Target, an autophagy-related protein from Pentapetalae: MGKSTAFKDTFTFEERCQESQDIIARYPDRLPVVVERYTKTDLPEMEKKKYLVPRDMSIGQFIHILSSRLHLSPGKALFIFVQNTLPQTSSLIESVYESFKDEDGFLYMCYSSEKTFGNMNGLSASC
Starting design, a 63-residue minibinder: QKKMKKKMKRMMLKQMLKNLKYLLKLLKQFRAFADEDDKKETEKDIKEKEKKIKEVKKALAAQ

Backbone model:
Amino acid sequence: MGKSTAFKDTFTFEERCQESQDIIARYPDRLPVVVERYTKTDLPEMEKKKYLVPRDMSIGQFIHILSSRLHLSPGKALFIFVQNTLPQTSSLIESVYESFKDEDGFLYMCYSSEKTFGNMNGLSASC
Amino acid sequence: QKKMKKKMKRMMLKQMLKNLKYLLKLLKQFRAFADEDDKKETEKDIKEKEKKIKEVKKALAAQ
């Protein structure tokens, strides 16, 4: 039912490093982003996790694309989390990438219908 | 009363059209340079939004 394998569990660190380097070399105006479903959300699972996102696209613009891809009803909330932080929707992907990119060169994001992703008990949220 | 409802429906359709055109612009910006599956999925989204835009324009013309 929610049996999705995390991107980091599917590919070795070396494979992820090579892929992110190849993406940046081939597509200099794009950044490699992995988007995964928060396990406690009621939102549907997306089959595709890896995205090449324009550097100058805002978080809000990217959320709009993801909402359309998920076929969400108008007004259904979609929140994007990066390392337990809810970035401002006006932030550019490039700025978020430089601040939060992983050691493997990918930016990892989780999506949820609730902004309580990093819950009040201090439990760090992971996808 | 009937005039008011017609004005509200027309305004809603115009706003819907504006939102759809904006999303279409974003999808076209996003379309390129991904692997073939992501391109294919985005093209599907674009075609769906283009179809919806035509439907809304037809509804506006019928007002």
Nobody has measured how tightly any of these designs binds; the structures and the better-or-worse verdicts alike are computed predictions.

Problem: D45 sits on the binder's helix 2, where it forms a salt bridge with the target's R69. The edit is D45W. True or false: relative to the parent sequence (the best design so far, here the starting design), D45W would favor binding to the target.

Solution: False; it is predicted to disfavor binding, and the parent sequence stays as it was. The model finds no reliable placement for W45. A likely reason is charge: tryptophan has none to offer R69.

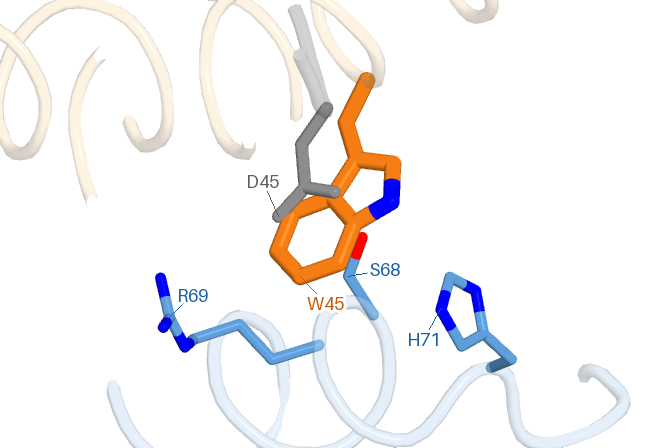
D45W in close-up, with the old side chain in gray, the new one in orange and the target's S68, R69 and H71 in blue. The close-ups each come from a single predicted structure, whose polar contacts are dashed; the text follows the consensus of the predictions, so the two can differ.

Problem: This round makes two edits, F30L on helix 1 and T42V on helix 2. F30 packs against the target's Y51, V53, P54, M57, F62 and I65, and its backbone hydrogen-bonds to R30. T42 hydrogen-bonds to R69. Following F30L and T42V, how does the binder compare with the parent sequence in its binding to the target?

Solution: It is predicted to bind worse, so neither edit is kept. Neither new side chain gets a trustworthy position in the model. Leucine is smaller than phenylalanine and has no ring, while valine's side chain cannot hydrogen-bond; either change could be to blame, and this round can't separate them.

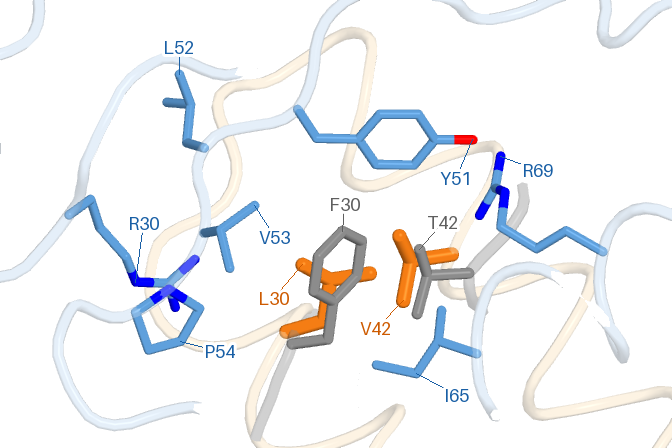
F30L and T42V in close-up, with the target's R30, Y51, L52, V53, P54, I65 and R69.

Problem: F30L returns, now paired with L23F. L23, also on helix 1, packs against the target's H64 and S68; F30 has the broad set of contacts just described. Would the L23F, F30L variant bind the target better or worse than the parent sequence?

Solution: Worse, according to the prediction, and the parent sequence is unchanged. Again the model can't place either new side chain with confidence. The shared F30L may be what hurts, since it gives up a large aromatic side chain, but L23F has not been tested alone.

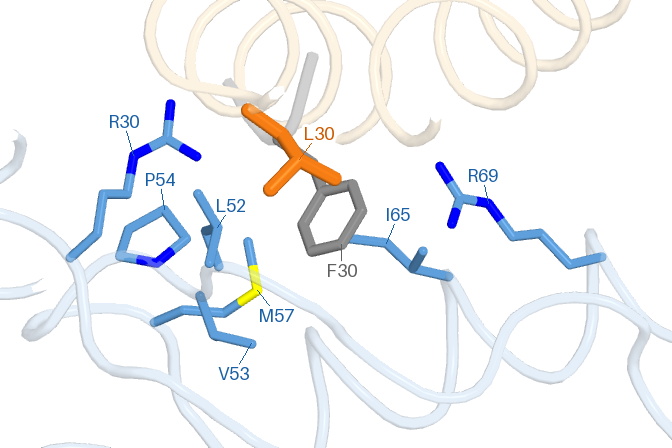
The F30L edit in close-up, with the target's R30, L52, V53, P54, M57, I65 and R69.

Problem: E48, on helix 2, makes only slight contact with the target's H71. The edit is E48Q, which removes a negative charge and keeps a similar size. If E48Q were the only difference from the parent sequence, would binding remain the same?

Solution: Yes, it is predicted to remain about the same, and the edit is not carried forward. Q48 has no lasting contact with the target. The old residue was hardly engaged, so there was probably little to lose.

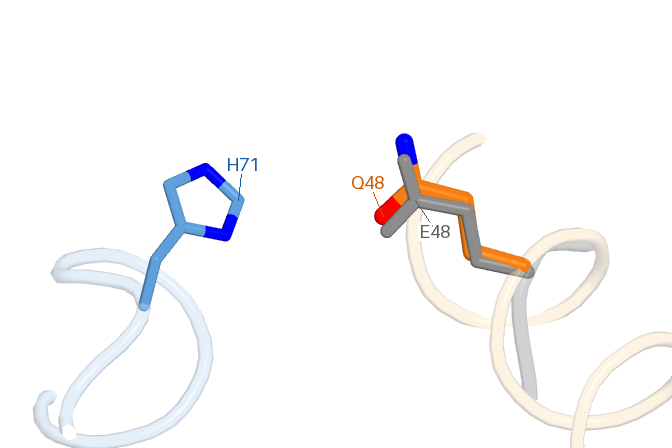
E48Q in close-up, with the target's H71.

Problem: Two helix 1 residues change together, Y22K and L26Q. Y22 hydrogen-bonds to the target's Q61 and packs on H64. L26 packs on Q61, H64 and I65. True or false: relative to the parent sequence, this pair of edits would favor binding to the target.

Solution: False; the pair is predicted to disfavor binding, and the parent sequence stands. Neither K22 nor Q26 has a dependable pose. Putting a polar side chain against I65 may be part of the cost, though the two edits can't be told apart here.

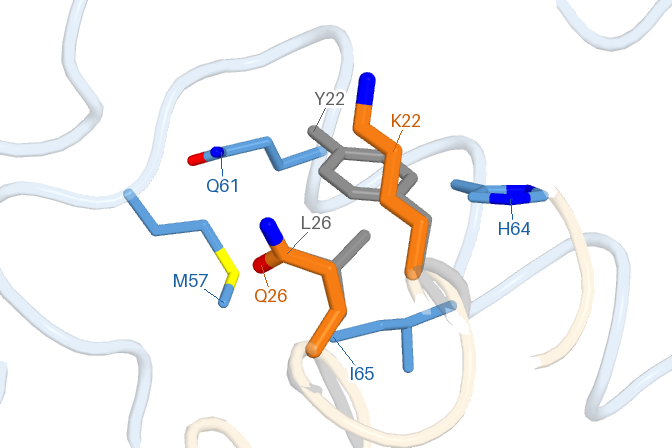
Y22K and L26Q in close-up, the variant laid onto the earlier design's pose, with the target's M57, Q61, H64 and I65.

Problem: Position 26 comes up again, this time alone. L26 still packs on the target's Q61, H64 and I65, and the edit is L26R. Following L26R, how does the binder compare with the parent sequence in its binding to the target?

Solution: It is expected to bind worse, and the parent sequence is kept. The model is unsure where R26 goes. A charged side chain is probably a poor replacement for a greasy one beside I65.

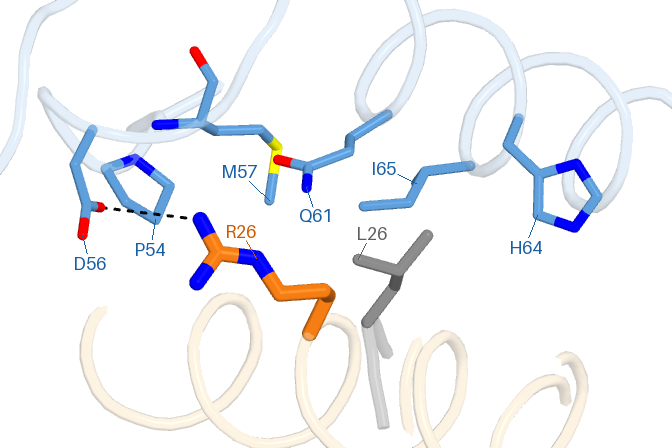
L26R in close-up, with the target's P54, D56, M57, Q61, H64 and I65.

Problem: F33 lies in the loop between the helices and packs on the target's Y27 and R30. The edit is F33G, which removes the whole side chain. Would the F33G variant bind the target better or worse than the parent sequence?

Solution: Far better, by prediction, and F33G becomes part of the new parent sequence. G33's backbone now hydrogen-bonds to R30. D38 gains a salt bridge with K48 as D35 loses its own, and Y22 and E41 give up their packing on H64 and R69. Losing the bulky ring may let the loop settle better, but the contacts alone don't account for so large a gain.

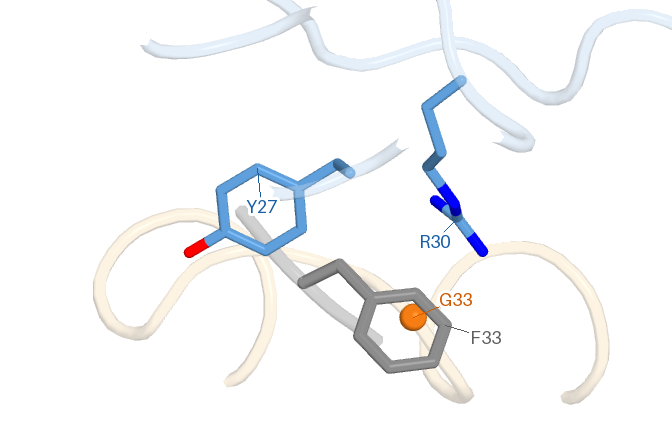
F33G in close-up, with the target's Y27 and R30.

Problem: In the new parent sequence, L26 packs on the target's Q61 and H64. The edit is L26A, which keeps the side chain greasy but shortens it. If L26A were the only difference from the parent sequence, would binding remain the same?

Solution: No, it is predicted to decrease, and L26 stays. A26 packs on Q61 alone. Y22 picks up new contacts with S58 and Q61, but L23 loses S68 and F30 loses V53 and P54. Alanine is probably too small to fill the space leucine did.

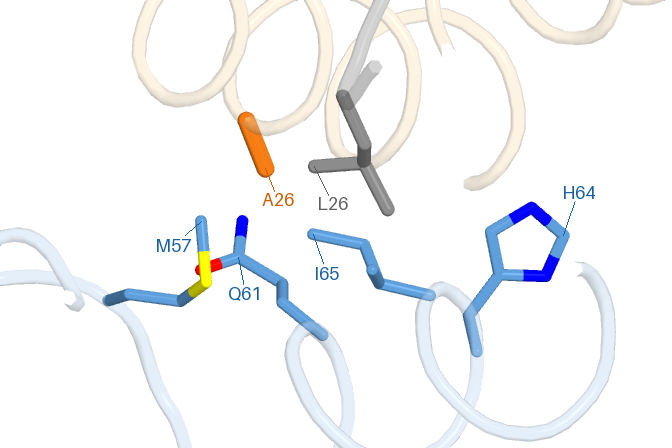
L26A in close-up, with the target's M57, Q61, H64 and I65.

Problem: F30L is tried once more, this time with Y22F. Y22 now has only light contact with the target's Q61 and H64, while F30 packs on Y51, V53, P54, M57, F62 and I65 and hydrogen-bonds to R30 through its backbone. True or false: relative to the parent sequence, Y22F with F30L would favor binding to the target.

Solution: False; the pair is predicted to disfavor binding by a wide margin, and neither edit is kept. F22 does pack on Q61 and H64, but L30 holds only I65. The loss of a large aromatic contact is the likelier cause, although Y22F isn't cleared by this round.

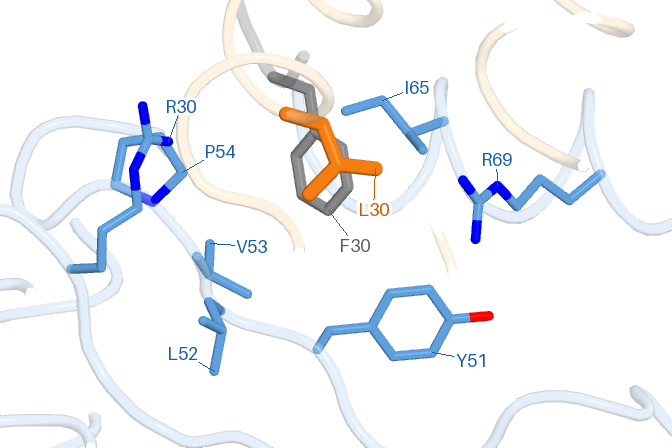
The F30L edit in close-up, with the target's R30, Y51, L52, V53, P54, I65 and R69.

Problem: Two edits fall on helix 1, L23Y and L26I. L23 packs on the target's H64 and S68, and L26 packs on Q61 and H64. Following L23Y and L26I, how does the binder compare with the parent sequence in its binding to the target?

Solution: It is predicted to bind better, and both edits enter the parent sequence. Y23 packs on H64, and I26 packs on Q61 and I65. D45 now also packs on S68, while F30 lets go of Y51. Isoleucine keeps position 26 greasy beside I65, which may help, but the gain can't be divided between the two edits.

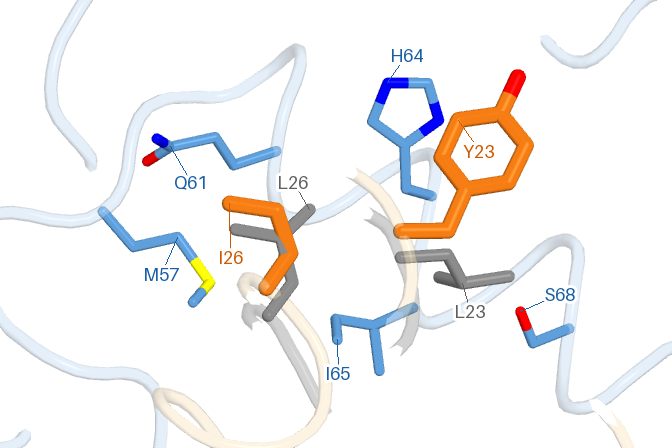
L23Y and L26I in close-up, with the target's M57, Q61, H64, I65 and S68.

Problem: The loop position 33 is now a glycine with only light contact with the target's Y27 and R30. The edit is G33F, which restores the starting residue in the current parent sequence. Would the G33F variant bind the target better or worse than the parent sequence?

Solution: Far worse, as modelled, so the glycine stays. F33 has no reliable placement. This mirrors the earlier F33G result, and it suggests that a bulky side chain is poorly tolerated here.

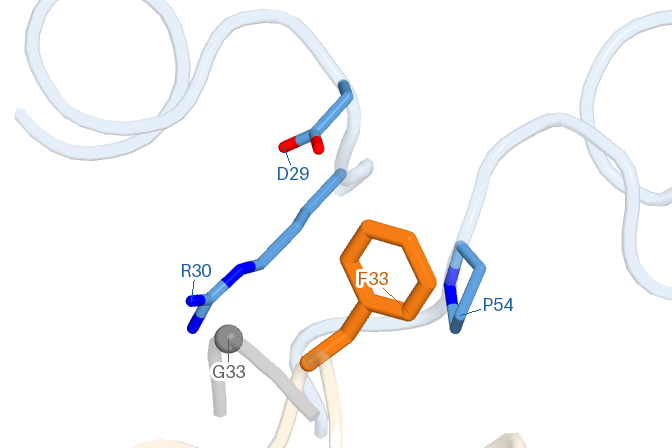
G33F in close-up, with the target's D29, R30 and P54.

Problem: This round combines L27S on helix 1 with D38V on helix 2. L27 packs on the target's I65. D38 packs on K48 and forms a salt bridge with it. If L27S and D38V were the only differences from the parent sequence, would binding remain the same?

Solution: No, it is predicted to decrease sharply, and the parent sequence is unchanged. S27 hardly reaches I65, and V38 only grazes R69. T42 and D45 also lose their bonds to R69. One edit removes a greasy contact and the other a charge facing K48; both losses look costly, but their shares are unknown.

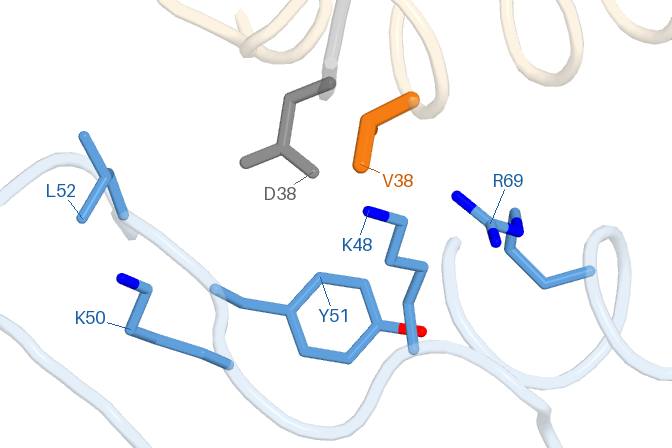
The D38V edit in close-up, with the target's K48, K50, Y51, L52 and R69.

Problem: The edits are A34D in the loop and D45E on helix 2. A34 makes slight contact with the target's Y27 and R30. D45 packs on S68 and forms a salt bridge with R69. True or false: relative to the parent sequence, A34D with D45E would favor binding to the target.

Solution: False; the pair is predicted to disfavor binding strongly, and it is set aside. Yet D34 packs on Y27, and E45 keeps the salt bridge with R69 and hydrogen-bonds to S68. E48 and K49 lose their hydrogen bonds to H71 and S68, but the contacts don't clearly explain a drop this large, or say which edit causes it.

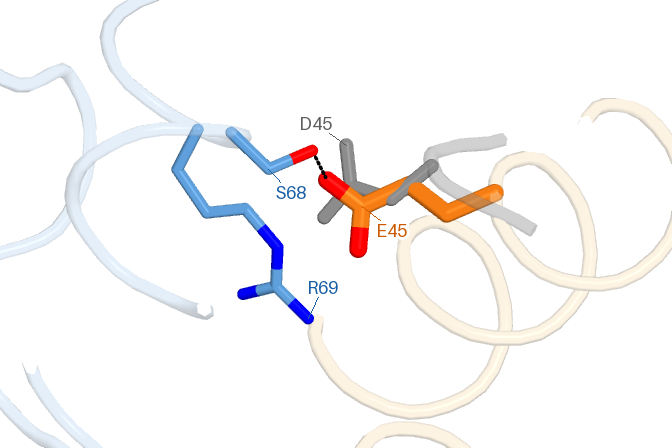
The D45E edit in close-up, with the target's S68 and R69.

Problem: F30 now changes alone, to valine. It packs on the target's V53, P54, M57, F62 and I65, with a backbone hydrogen bond to R30. Following F30V, how does the binder compare with the parent sequence in its binding to the target?

Solution: It is predicted to bind far worse, and F30 stays. The model gives V30 no dependable position. Valine is greasy too, so the likely shortfall is size and the missing aromatic ring.

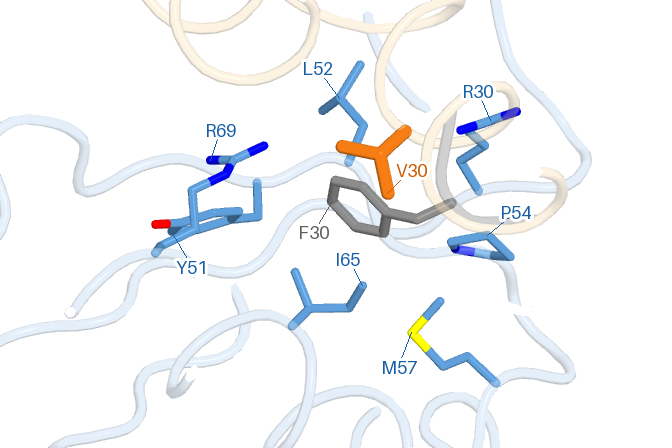
F30V in close-up, with the target's R30, Y51, L52, P54, M57, I65 and R69.

Problem: I26 packs on the target's Q61 and I65. The edit is I26Q, which puts a polar side chain in its place. Would the I26Q variant bind the target better or worse than the parent sequence?

Solution: Worse, the model predicts, and I26 is kept. Q26 packs on Q61 and hydrogen-bonds to it, but no longer packs on I65. The new hydrogen bond apparently doesn't repay the lost greasy contact.

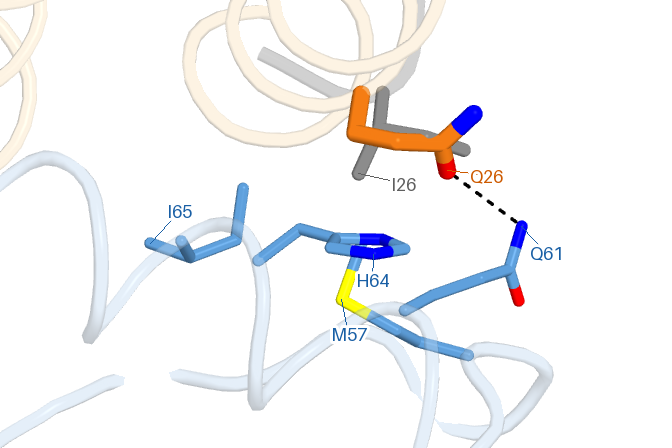
I26Q in close-up, with the target's M57, Q61, H64 and I65.

Problem: R31, at the end of helix 1, only brushes the target's R30. The edit is R31K, one positive side chain for another. If R31K were the only difference from the parent sequence, would binding remain the same?

Solution: Yes, it is predicted to remain about the same, and the edit isn't adopted. K31 makes no lasting contact with the target, and E48 loses its hydrogen bond to H71. The charge is unchanged and the old contact was slight, so little was probably at stake.

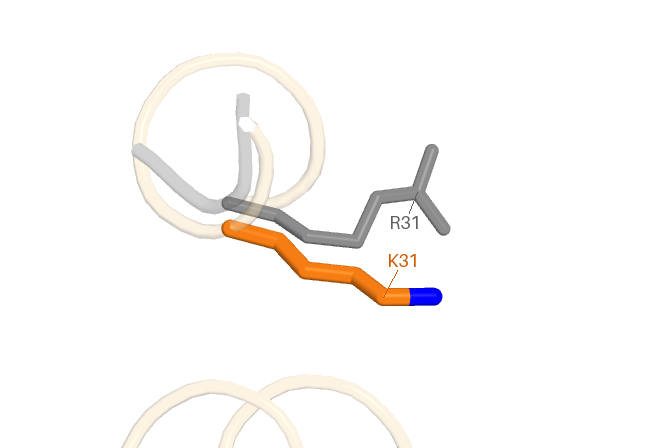
R31K in close-up, with no target residue near enough to be drawn.

Problem: D45 packs on the target's S68 and forms a salt bridge with R69. The edit is D45R, which reverses the charge. True or false: relative to the parent sequence, D45R would favor binding to the target.

Solution: False; it is predicted to disfavor binding heavily, and D45 remains. R45 still packs on S68, but the salt bridge is gone. T42 loses R69 as well, and L27 loses I65. Two positive charges, R45 and R69, probably repel each other.

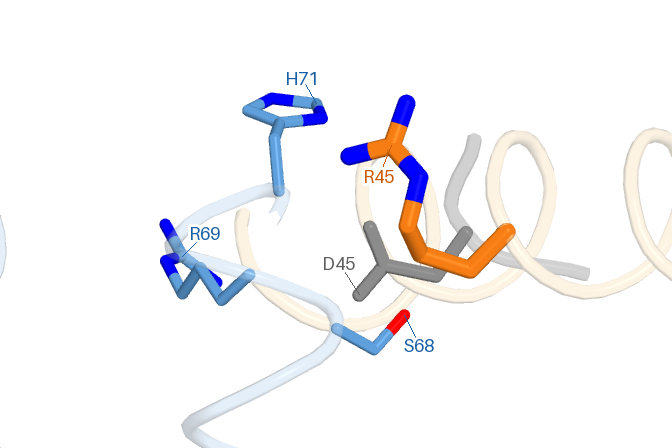
D45R in close-up, with the target's S68, R69 and H71.

Problem: Two helix 1 edits come together, Y23T and Q29K. Y23 packs on the target's H64, and Q29 packs on M57. Following Y23T and Q29K, how does the binder compare with the parent sequence in its binding to the target?

Solution: It is predicted to bind better, and both edits are carried forward. T23 hydrogen-bonds to H64. K29 still packs on M57 and adds a salt bridge with D56, as well as a hydrogen bond to that residue's backbone. The new pairing of opposite charges is a plausible reason, but the edits were not tested apart.

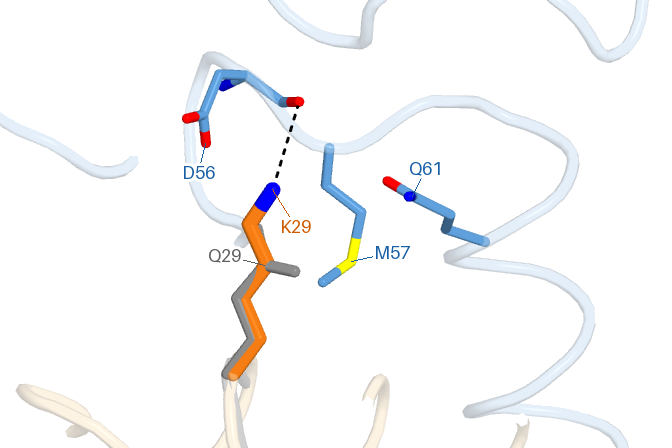
The Q29K edit in close-up, with the target's D56, M57 and Q61.

This last parent sequence is the best design overall, predicted to bind far better than the start. It carries L23T, L26I, Q29K and F33G.
Final design: QKKMKKKMKRMMLKQMLKNLKYTLKILKKFRAGADEDDKKETEKDIKEKEKKIKEVKKALAAQ

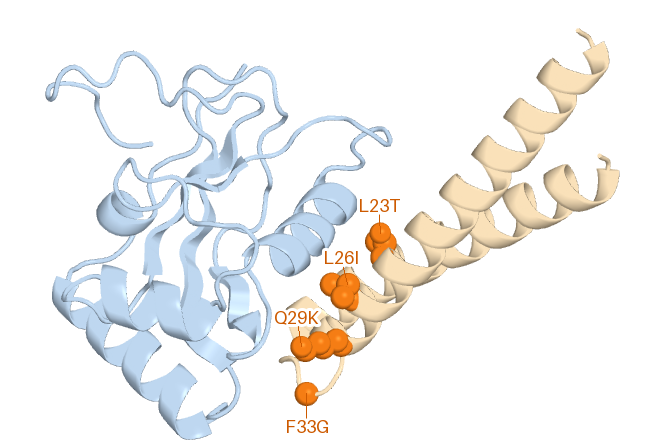
The whole final complex, with the target in pale blue, the binder in pale orange and the side chains that differ from the start as orange spheres.

What does this target want from a binder? The predictions favor a greasy face on helix 1. Position 30 needs a large aromatic side chain to pack among V53, P54, M57, F62 and I65: valine alone costs a great deal, and leucine is in the losing design every time it appears, though never alone. Position 26 needs a mid-sized greasy residue near Q61 and I65; alanine, arginine and glutamine all lose there. Leucine at 27 seems to serve I65 too, though its only test came with a second edit.

Around that face, charge should match the target. An aspartate at 45 suits R69, and both tryptophan and arginine do worse. Even glutamate is in a losing pair, so keeping the charge may not be enough. D38 facing K48 and T42 facing R69 look useful, but neither has been tested alone. Lysine at 29, facing D56, and threonine at 23, beside H64, arrive together in a winning round, so each is a reasonable choice rather than a proven one.

In the loop, position 33 favors glycine, and phenylalanine loses there in both directions of the swap. Positions 31 and 48 tolerate the mild changes tried, so they are poor places to look for large gains. The things to avoid are polar or shrunken side chains against I65, a positive charge facing R69, and bulk at position 33.